# Side-chain replacements in a minibinder against catalase

The target is a catalase from Bacillota.

Target sequence: MHFWGHLKTVHRHRALVRKYCFRLGLYWQGLTHDLSKYAPVEFFAGVKYFQGDHSPNDAQRKAFGYSASWLHHKGRNRHHFEYWTDYSPTGEGIVGVEMPKKYVAEMFCDRLAASKVYRGDAFNPGDPYRFFLRGKQRRLLLHPATESLLETILIKLRDEGEDAAFDYIRHEVLGK

Starting binder sequence: SMSDAERFSRLMKEPLIDLITSLLDIGREGGWSRVRRAYREYVGGRELASMSLEELLRAAAAMALAMREDLRAQ

Structure prediction before any mutation:
Amino acid sequence: MHFWGHLKTVHRHRALVRKYCFRLGLYWQGLTHDLSKYAPVEFFAGVKYFQGDHSPNDAQRKAFGYSASWLHHKGRNRHHFEYWTDYSPTGEGIVGVEMPKKYVAEMFCDRLAASKVYRGDAFNPGDPYRFFLRGKQRRLLLHPATESLLETILIKLRDEGEDAAFDYIRHEVLGK
Amino acid sequence: SMSDAERFSRLMKEPLIDLITSLLDIGREGGWSRVRRAYREYVGGRELASMSLEELLRAAAAMALAMREDLRAQ
Repeated sequence: MHFWGHLKTVHRHRALVRKYCFRLGLYWQGLTHDLSKYAPVEFFAGVKYFQGDHSPNDAQRKAFGYSASWLHHKGRNRHHFEYWTDYSPTGEGIVGVEMPKKYVAEMFCDRLAASKVYRGDAFNPGDPYRFFLRGKQRRLLLHPATESLLETILIKLRDEGEDAAFDYIRHEVLGK
Repeated sequence: SMSDAERFSRLMKEPLIDLITSLLDIGREGGWSRVRRAYREYVGGRELASMSLEELLRAAAAMALAMREDLRAQ
């Protein structure tokens, strides 16, 4: 168990997401990002399954067939596309709902911050898009319009850098 | 070596100091008078590093609530 390592990781990640959200004028979203990580079900799972180099939720999922921490997290955090799922009106079961633009923007900030923390000095602007491409099978419930917008932003980050990506989100996505 | 209590306090203070600094910066940039007033009341001219964990928590909470009120006024 890695209490100090996990606590520091949570603080570092939240601070970086807040900085990025504030840059986009998403002040309340940045302030409140991932507060659910301090709930016992999420925090102590993070301590118990702390890996340093990959998600403790995956370890919990392998141990029990599901992650109670993840179920709690996605149900309380609108910046995860898994929150935006509902029954299809035509009977196909559970489908993705298009995310509001402000939550797509927070999702981008979350992914950029996670990439920065995970990659450290090895980070490059293409890393978030590379991760996006690897996760295709886990995105079966991602609404196509949300996926297209996120991909556009990630490609702009890769090709034009952070300043261009943040300017695009602020002006073209959020209309600020 | 540093005790567990000292390590915990230091680790909890760092993100609160970062938060207070970030809120003050946007309060100055955005002309957010309630955020600036909360900073003056709860921090004043003190160094953030010298403040206790409880004092930092109270300051951060007051500034965050002030920010919410400033956002409503826009």

All structures here are predicted, and each verdict on binding comes from scoring their interfaces, not from measurement.

## 1. Asp18→Glu

The first candidate lengthens Asp18, which reaches from the binder's first helix to form a salt bridge with target Arg18. Predicted affinity falls, and the starting design remains the running best. The variant cannot be placed reliably on the target, but since the charge is unchanged, side-chain length may matter here.

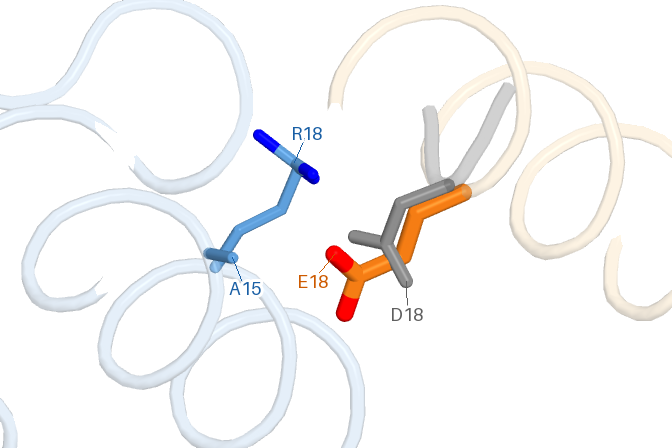
Asp18→Glu, with the old side chain in gray, the new one in orange, and target Ala15 and Arg18 in blue. Throughout, dashed lines are the polar contacts of just the one model drawn; the text goes by what most predictions agree on, which may be fewer bonds.

## 2. Ile26→Trp

Further along that helix, Ile26 rests against target Phe22 and Tyr27. With tryptophan in its place, the candidate is inferior by the score and is set aside. Its binding geometry is too uncertain to show why.

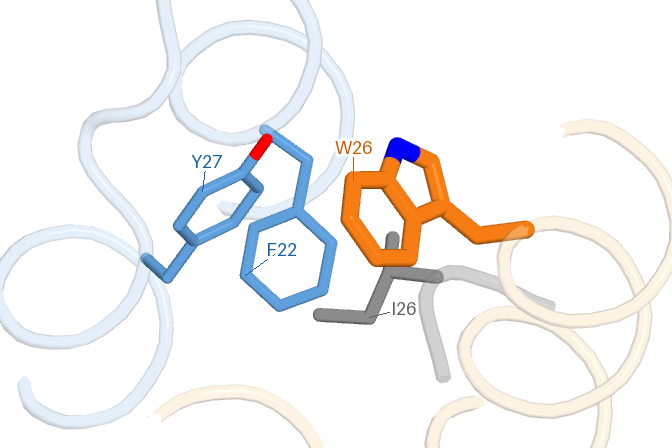
Ile26→Trp beside target Phe22 and Tyr27.

## 3. Leu11→Ile

Binder Leu11 touches target Trp4 and Leu7 and makes a backbone hydrogen bond to target His11. On changing it to isoleucine, predicted affinity rises, and this becomes the running best.

Ile11 keeps both hydrophobic contacts and adds target Lys8, while the hydrogen bond disappears, as does a contact between binder Phe8 and target Phe3. Branching closer to the backbone may suit this face of the target helix.

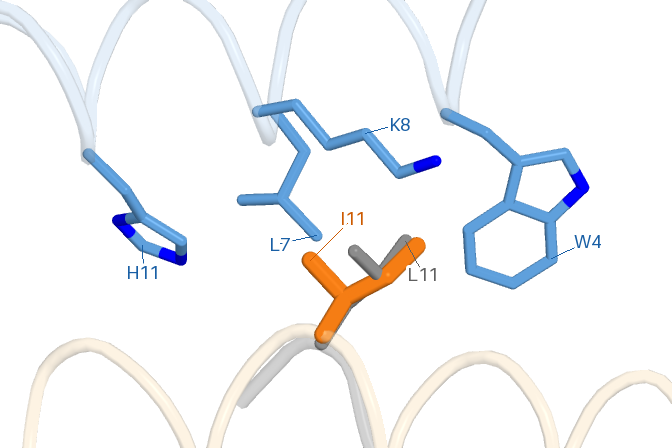
Leu11→Ile among target Trp4, Leu7, Lys8 and His11.

## 4. Phe8→Trp

This replacement enlarges the ring of binder Phe8, which also lies against target Trp4 and Leu7. Predicted affinity is much lower, so Phe8 stays. No dependable arrangement of the complex emerges; perhaps the indole is too bulky for the space.

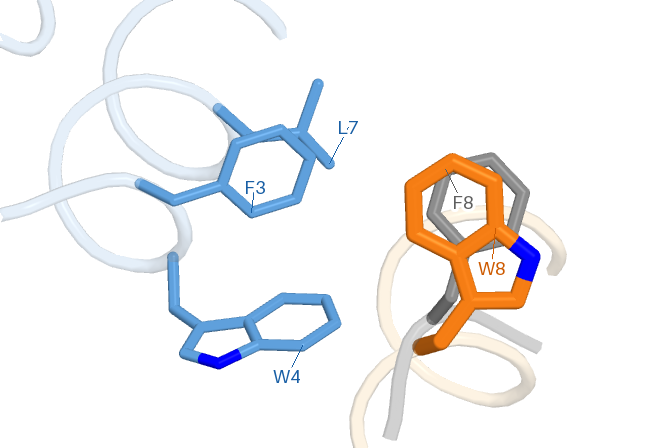
Phe8→Trp near target Phe3, Trp4 and Leu7.

## 5. Arg7→Phe

Binder Arg7, another neighbor of target Trp4, becomes phenylalanine. The candidate is far inferior by the score and is dropped. Its contacts cannot be read with confidence. Arginine can lay its positive charge against an indole while staying hydrated, which a phenyl ring cannot imitate, and that may be the loss.

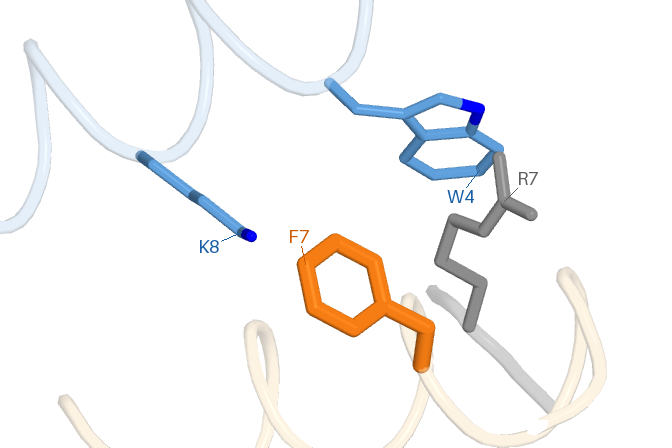
Arg7→Phe, superimposed on the earlier design's pose, with target Trp4 and Lys8.

## 6. Phe8→Val and Leu23→Trp

Here binder Phe8, against target Trp4 and Leu7, shrinks, while binder Leu23, against target Phe22, grows. Predicted affinity falls sharply, and neither replacement is kept. The binder's placement is unresolved. Valine could leave a gap and tryptophan could crowd its neighbors, but their effects cannot be separated.

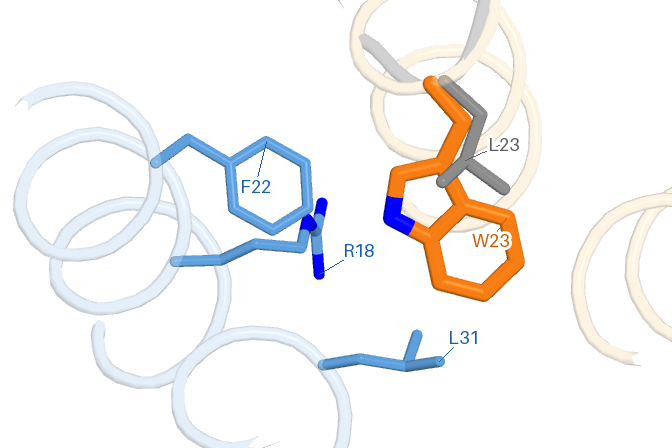
Leu23→Trp, superimposed on the earlier design's pose, with target Arg18, Phe22 and Leu31.

## 7. Arg7→Glu

This candidate reverses the charge of binder Arg7, where it meets target Trp4. Predicted affinity is lower, so arginine is retained. Again there is no trustworthy model of the contacts. Both glutamate and phenylalanine do worse here, which suggests that a long, positive side chain suits the spot.

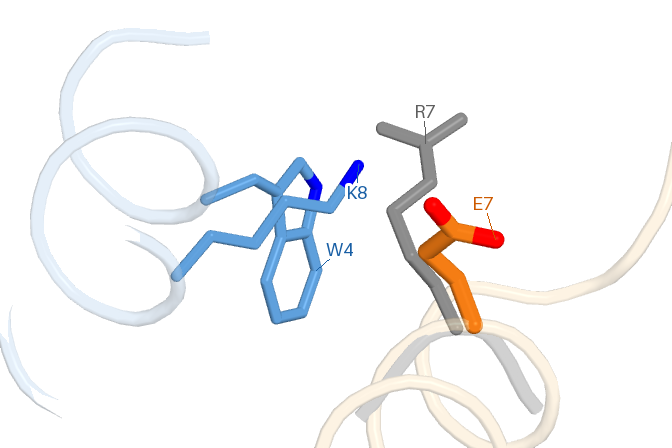
Arg7→Glu beside target Trp4 and Lys8.

## 8. Gly30→Gln

Glutamine replaces Gly30, a residue in the binder's first helix with no consistent target contact. The result is superior by the score, and Gln30 joins Ile11 in the running best.

The new side chain only grazes target Tyr27, and binder Ser22 eases away from target Phe22, so the contacts do not explain the gain. Glutamine favors helices more than glycine does and may steady the binder itself.

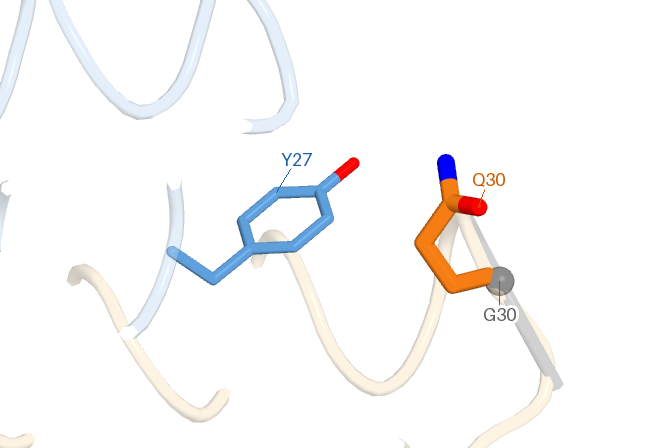
Gly30→Gln near target Tyr27.

## 9. Ile26→Trp

With Ile11 and Gln30 now present, tryptophan is again tried at binder Ile26, which still meets target Phe22 and Tyr27. Predicted affinity is essentially unchanged, and the running best keeps isoleucine.

Trp26 touches the same two rings, so its extra bulk seems to buy nothing. Comparison with candidate 2 suggests that the cost of a replacement can depend on the surrounding sequence.

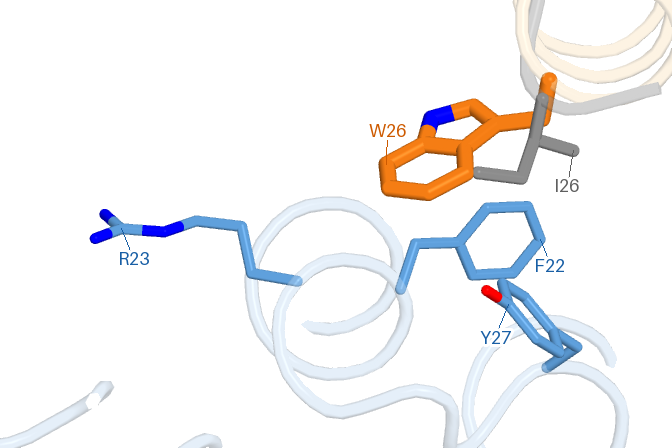
Ile26→Trp with target Phe22, Arg23 and Tyr27.

## 10. Ser22→Asp

Binder Ser22, which only brushes target Arg18 and Phe22, becomes aspartate. Predicted affinity rises substantially, and Asp22 is carried forward.

The carboxylate forms salt bridges with target Arg18 and Lys19, and binder Asp18, a helical turn away, now pairs with that lysine too. The likely reason for the gain is charge complementarity: two acids on the binder's helix face two adjacent bases on the target's.

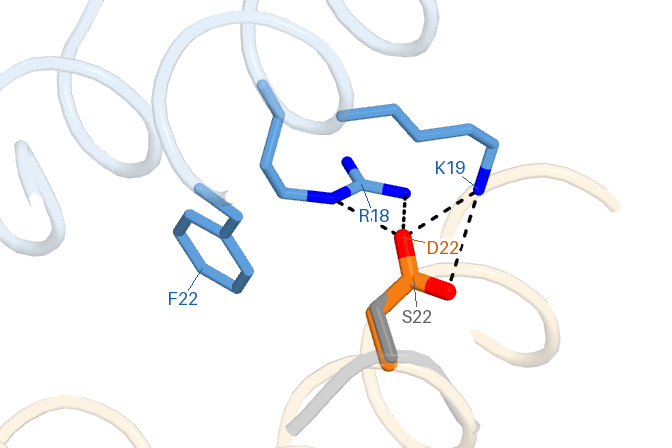
Ser22→Asp facing target Arg18, Lys19 and Phe22.

## 11. Arg68→Phe

On the binder's third helix, Arg68 leans on target Trp28. Putting phenylalanine there gives a much lower predicted affinity, and the running best stands.

Phe68 finds no lasting contact, and binder Met67 loses target Trp28 as well. Binder Asp18 gives up both salt bridges, although Asp22 settles against target Lys19. The replacement seems to disturb the interface well beyond its own site.

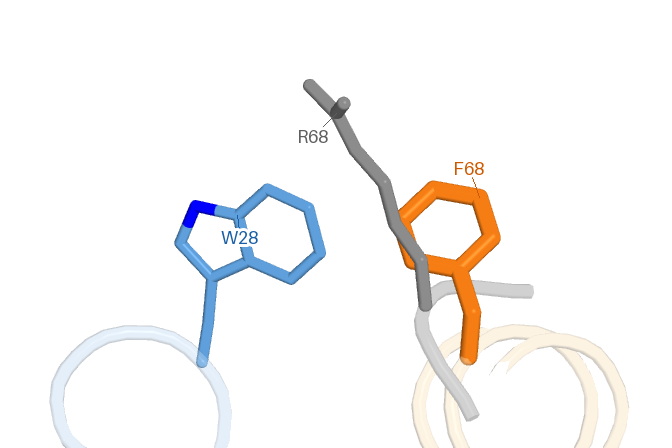
Arg68→Phe near target Trp28.

## 12. Asp4→Ser and Arg68→Glu

Two binder residues that touch tryptophans change together: Asp4, on target Trp4, and Arg68, on target Trp28. By the score the pair is inferior, and it is not adopted.

Ser4 scarcely reaches its tryptophan, whereas Glu68 stays against its own and adds a hydrogen bond to it. Binder Phe8 regains target Phe3, binder Leu23 trades target Phe22 for Leu31, and binder Asp18 loses both salt bridges. The losses apparently outweigh the gains, though neither replacement can be blamed alone.

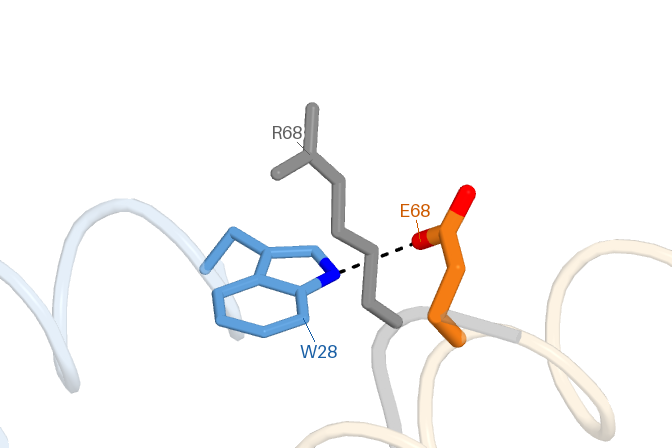
Arg68→Glu beside target Trp28.

## 13. Leu19→Phe and Asp22→Glu

Both replacements add size, one at binder Leu19, which contacts target Arg18 and Leu31, and one at binder Asp22, which bridges target Arg18 and Lys19. Predicted affinity falls steeply, so both are discarded.

Phe19 keeps leucine's partners. Glu22 holds target Arg18 and touches Phe22 but no longer pairs with Lys19. Binder Asp18 also loses its salt bridges, and binder Leu23 leaves target Phe22. A disrupted charge network is a plausible cause, and either replacement could be responsible.

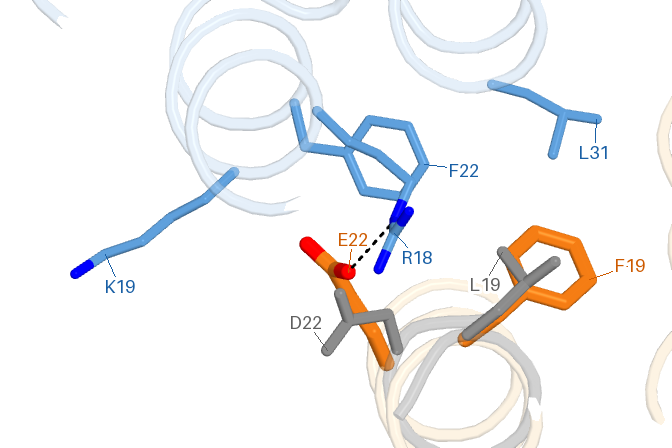
Asp22→Glu and Leu19→Phe with target Arg18, Lys19, Phe22 and Leu31.

## 14. Asp4→Glu and Arg68→Asn

Binder Asp4, next to target Trp4, is lengthened, while binder Arg68, next to target Trp28, becomes shorter and neutral. Predicted affinity is lower than for the running best, which keeps its place.

Glu4 makes only glancing contact with its tryptophan, while Asn68 both touches and hydrogen-bonds to target Trp28. Binder Leu23 gains target Leu31, and the salt bridges of binder Asp18 vanish. As in candidate 12, the hydrogen bond seems insufficient to offset the other changes.

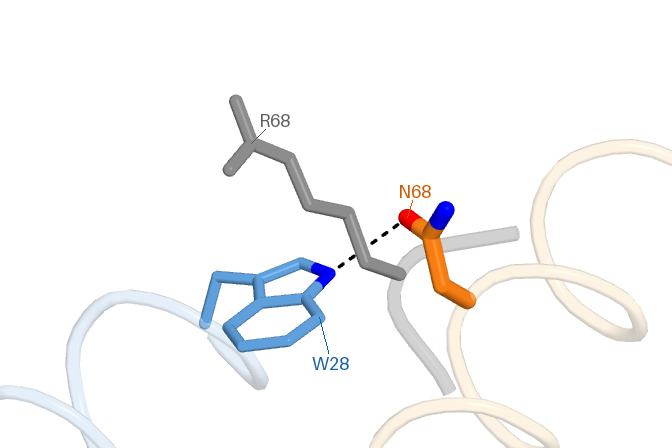
Arg68→Asn beside target Trp28.

## 15. Pro15→Asn and Ala64→Val

Asparagine replaces binder Pro15, which sits against target His11, and valine replaces binder Ala64, which just skims target Trp28 and Leu31. Predicted affinity is higher, and both are kept.

Asn15 preserves the histidine contact, while Val64 and binder Leu71 now press on target Trp28. Binder Asp22 nestles against target Lys19. Binder Met12 loses target Leu7, and binder Asp18 loses its salt bridges, so those appear dispensable here. Valine may fill space beside the indole, and removing proline may relax the first helix, but the credit cannot be divided.

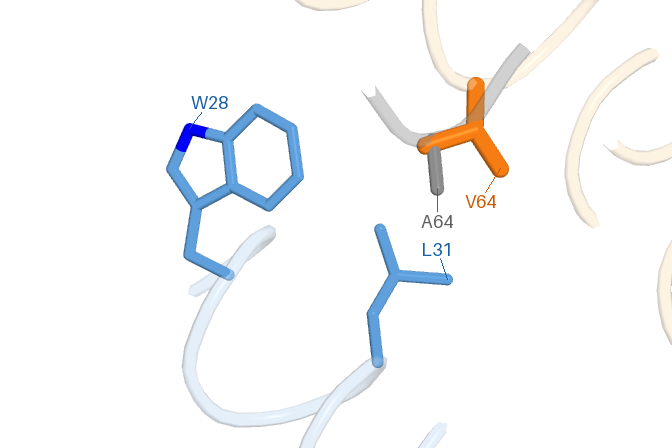
Ala64→Val with target Trp28 and Leu31.

## What this target wants from a binder

Candidate 15 is the best overall, with a confidently modelled interface and a far higher predicted affinity than the start. It carries Leu11→Ile, Pro15→Asn, Ser22→Asp, Gly30→Gln and Ala64→Val.

Final binder sequence: SMSDAERFSRIMKENLIDLITDLLDIGREQGWSRVRRAYREYVGGRELASMSLEELLRAAAAMVLAMREDLRAQ

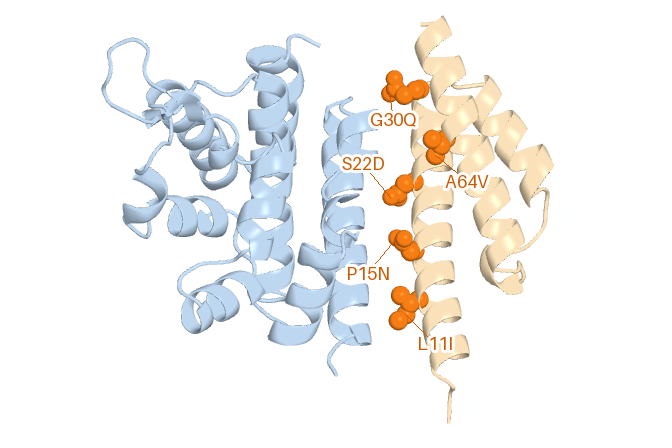
The final complex, with the target in pale blue, the binder in pale orange, and side chains that differ from the start as orange spheres.

The predictions favor a binder that covers two largely hydrophobic patches and answers the positive charge between them. Around target Trp4 and Leu7, they favor binder Arg7, Phe8 and a branched Ile11, with Asp4 alongside and Met12 and Asn15 against target His11. Opposite target Arg18 and Lys19, the clearest preference is for a short acid at binder position 22, with Leu19 nearby.

At the other patch, aliphatic Leu23 and Ile26 of the binder cover target Phe22, while binder Ile26, Trp32, Val64, Met67, Arg68 and Leu71 gather around target Tyr27, Trp28 and Leu31. Glutamine is preferred to glycine at binder position 30, despite making little contact.

The predictions disfavor phenylalanine in place of binder Arg7 or Arg68, glutamate at positions 7 or 18, and tryptophan at position 8; tryptophan at 26 is neutral at best. Changes at positions 4, 19 and 23, and glutamate at 22, appear only in unfavorable pairs, so the case against each is less certain.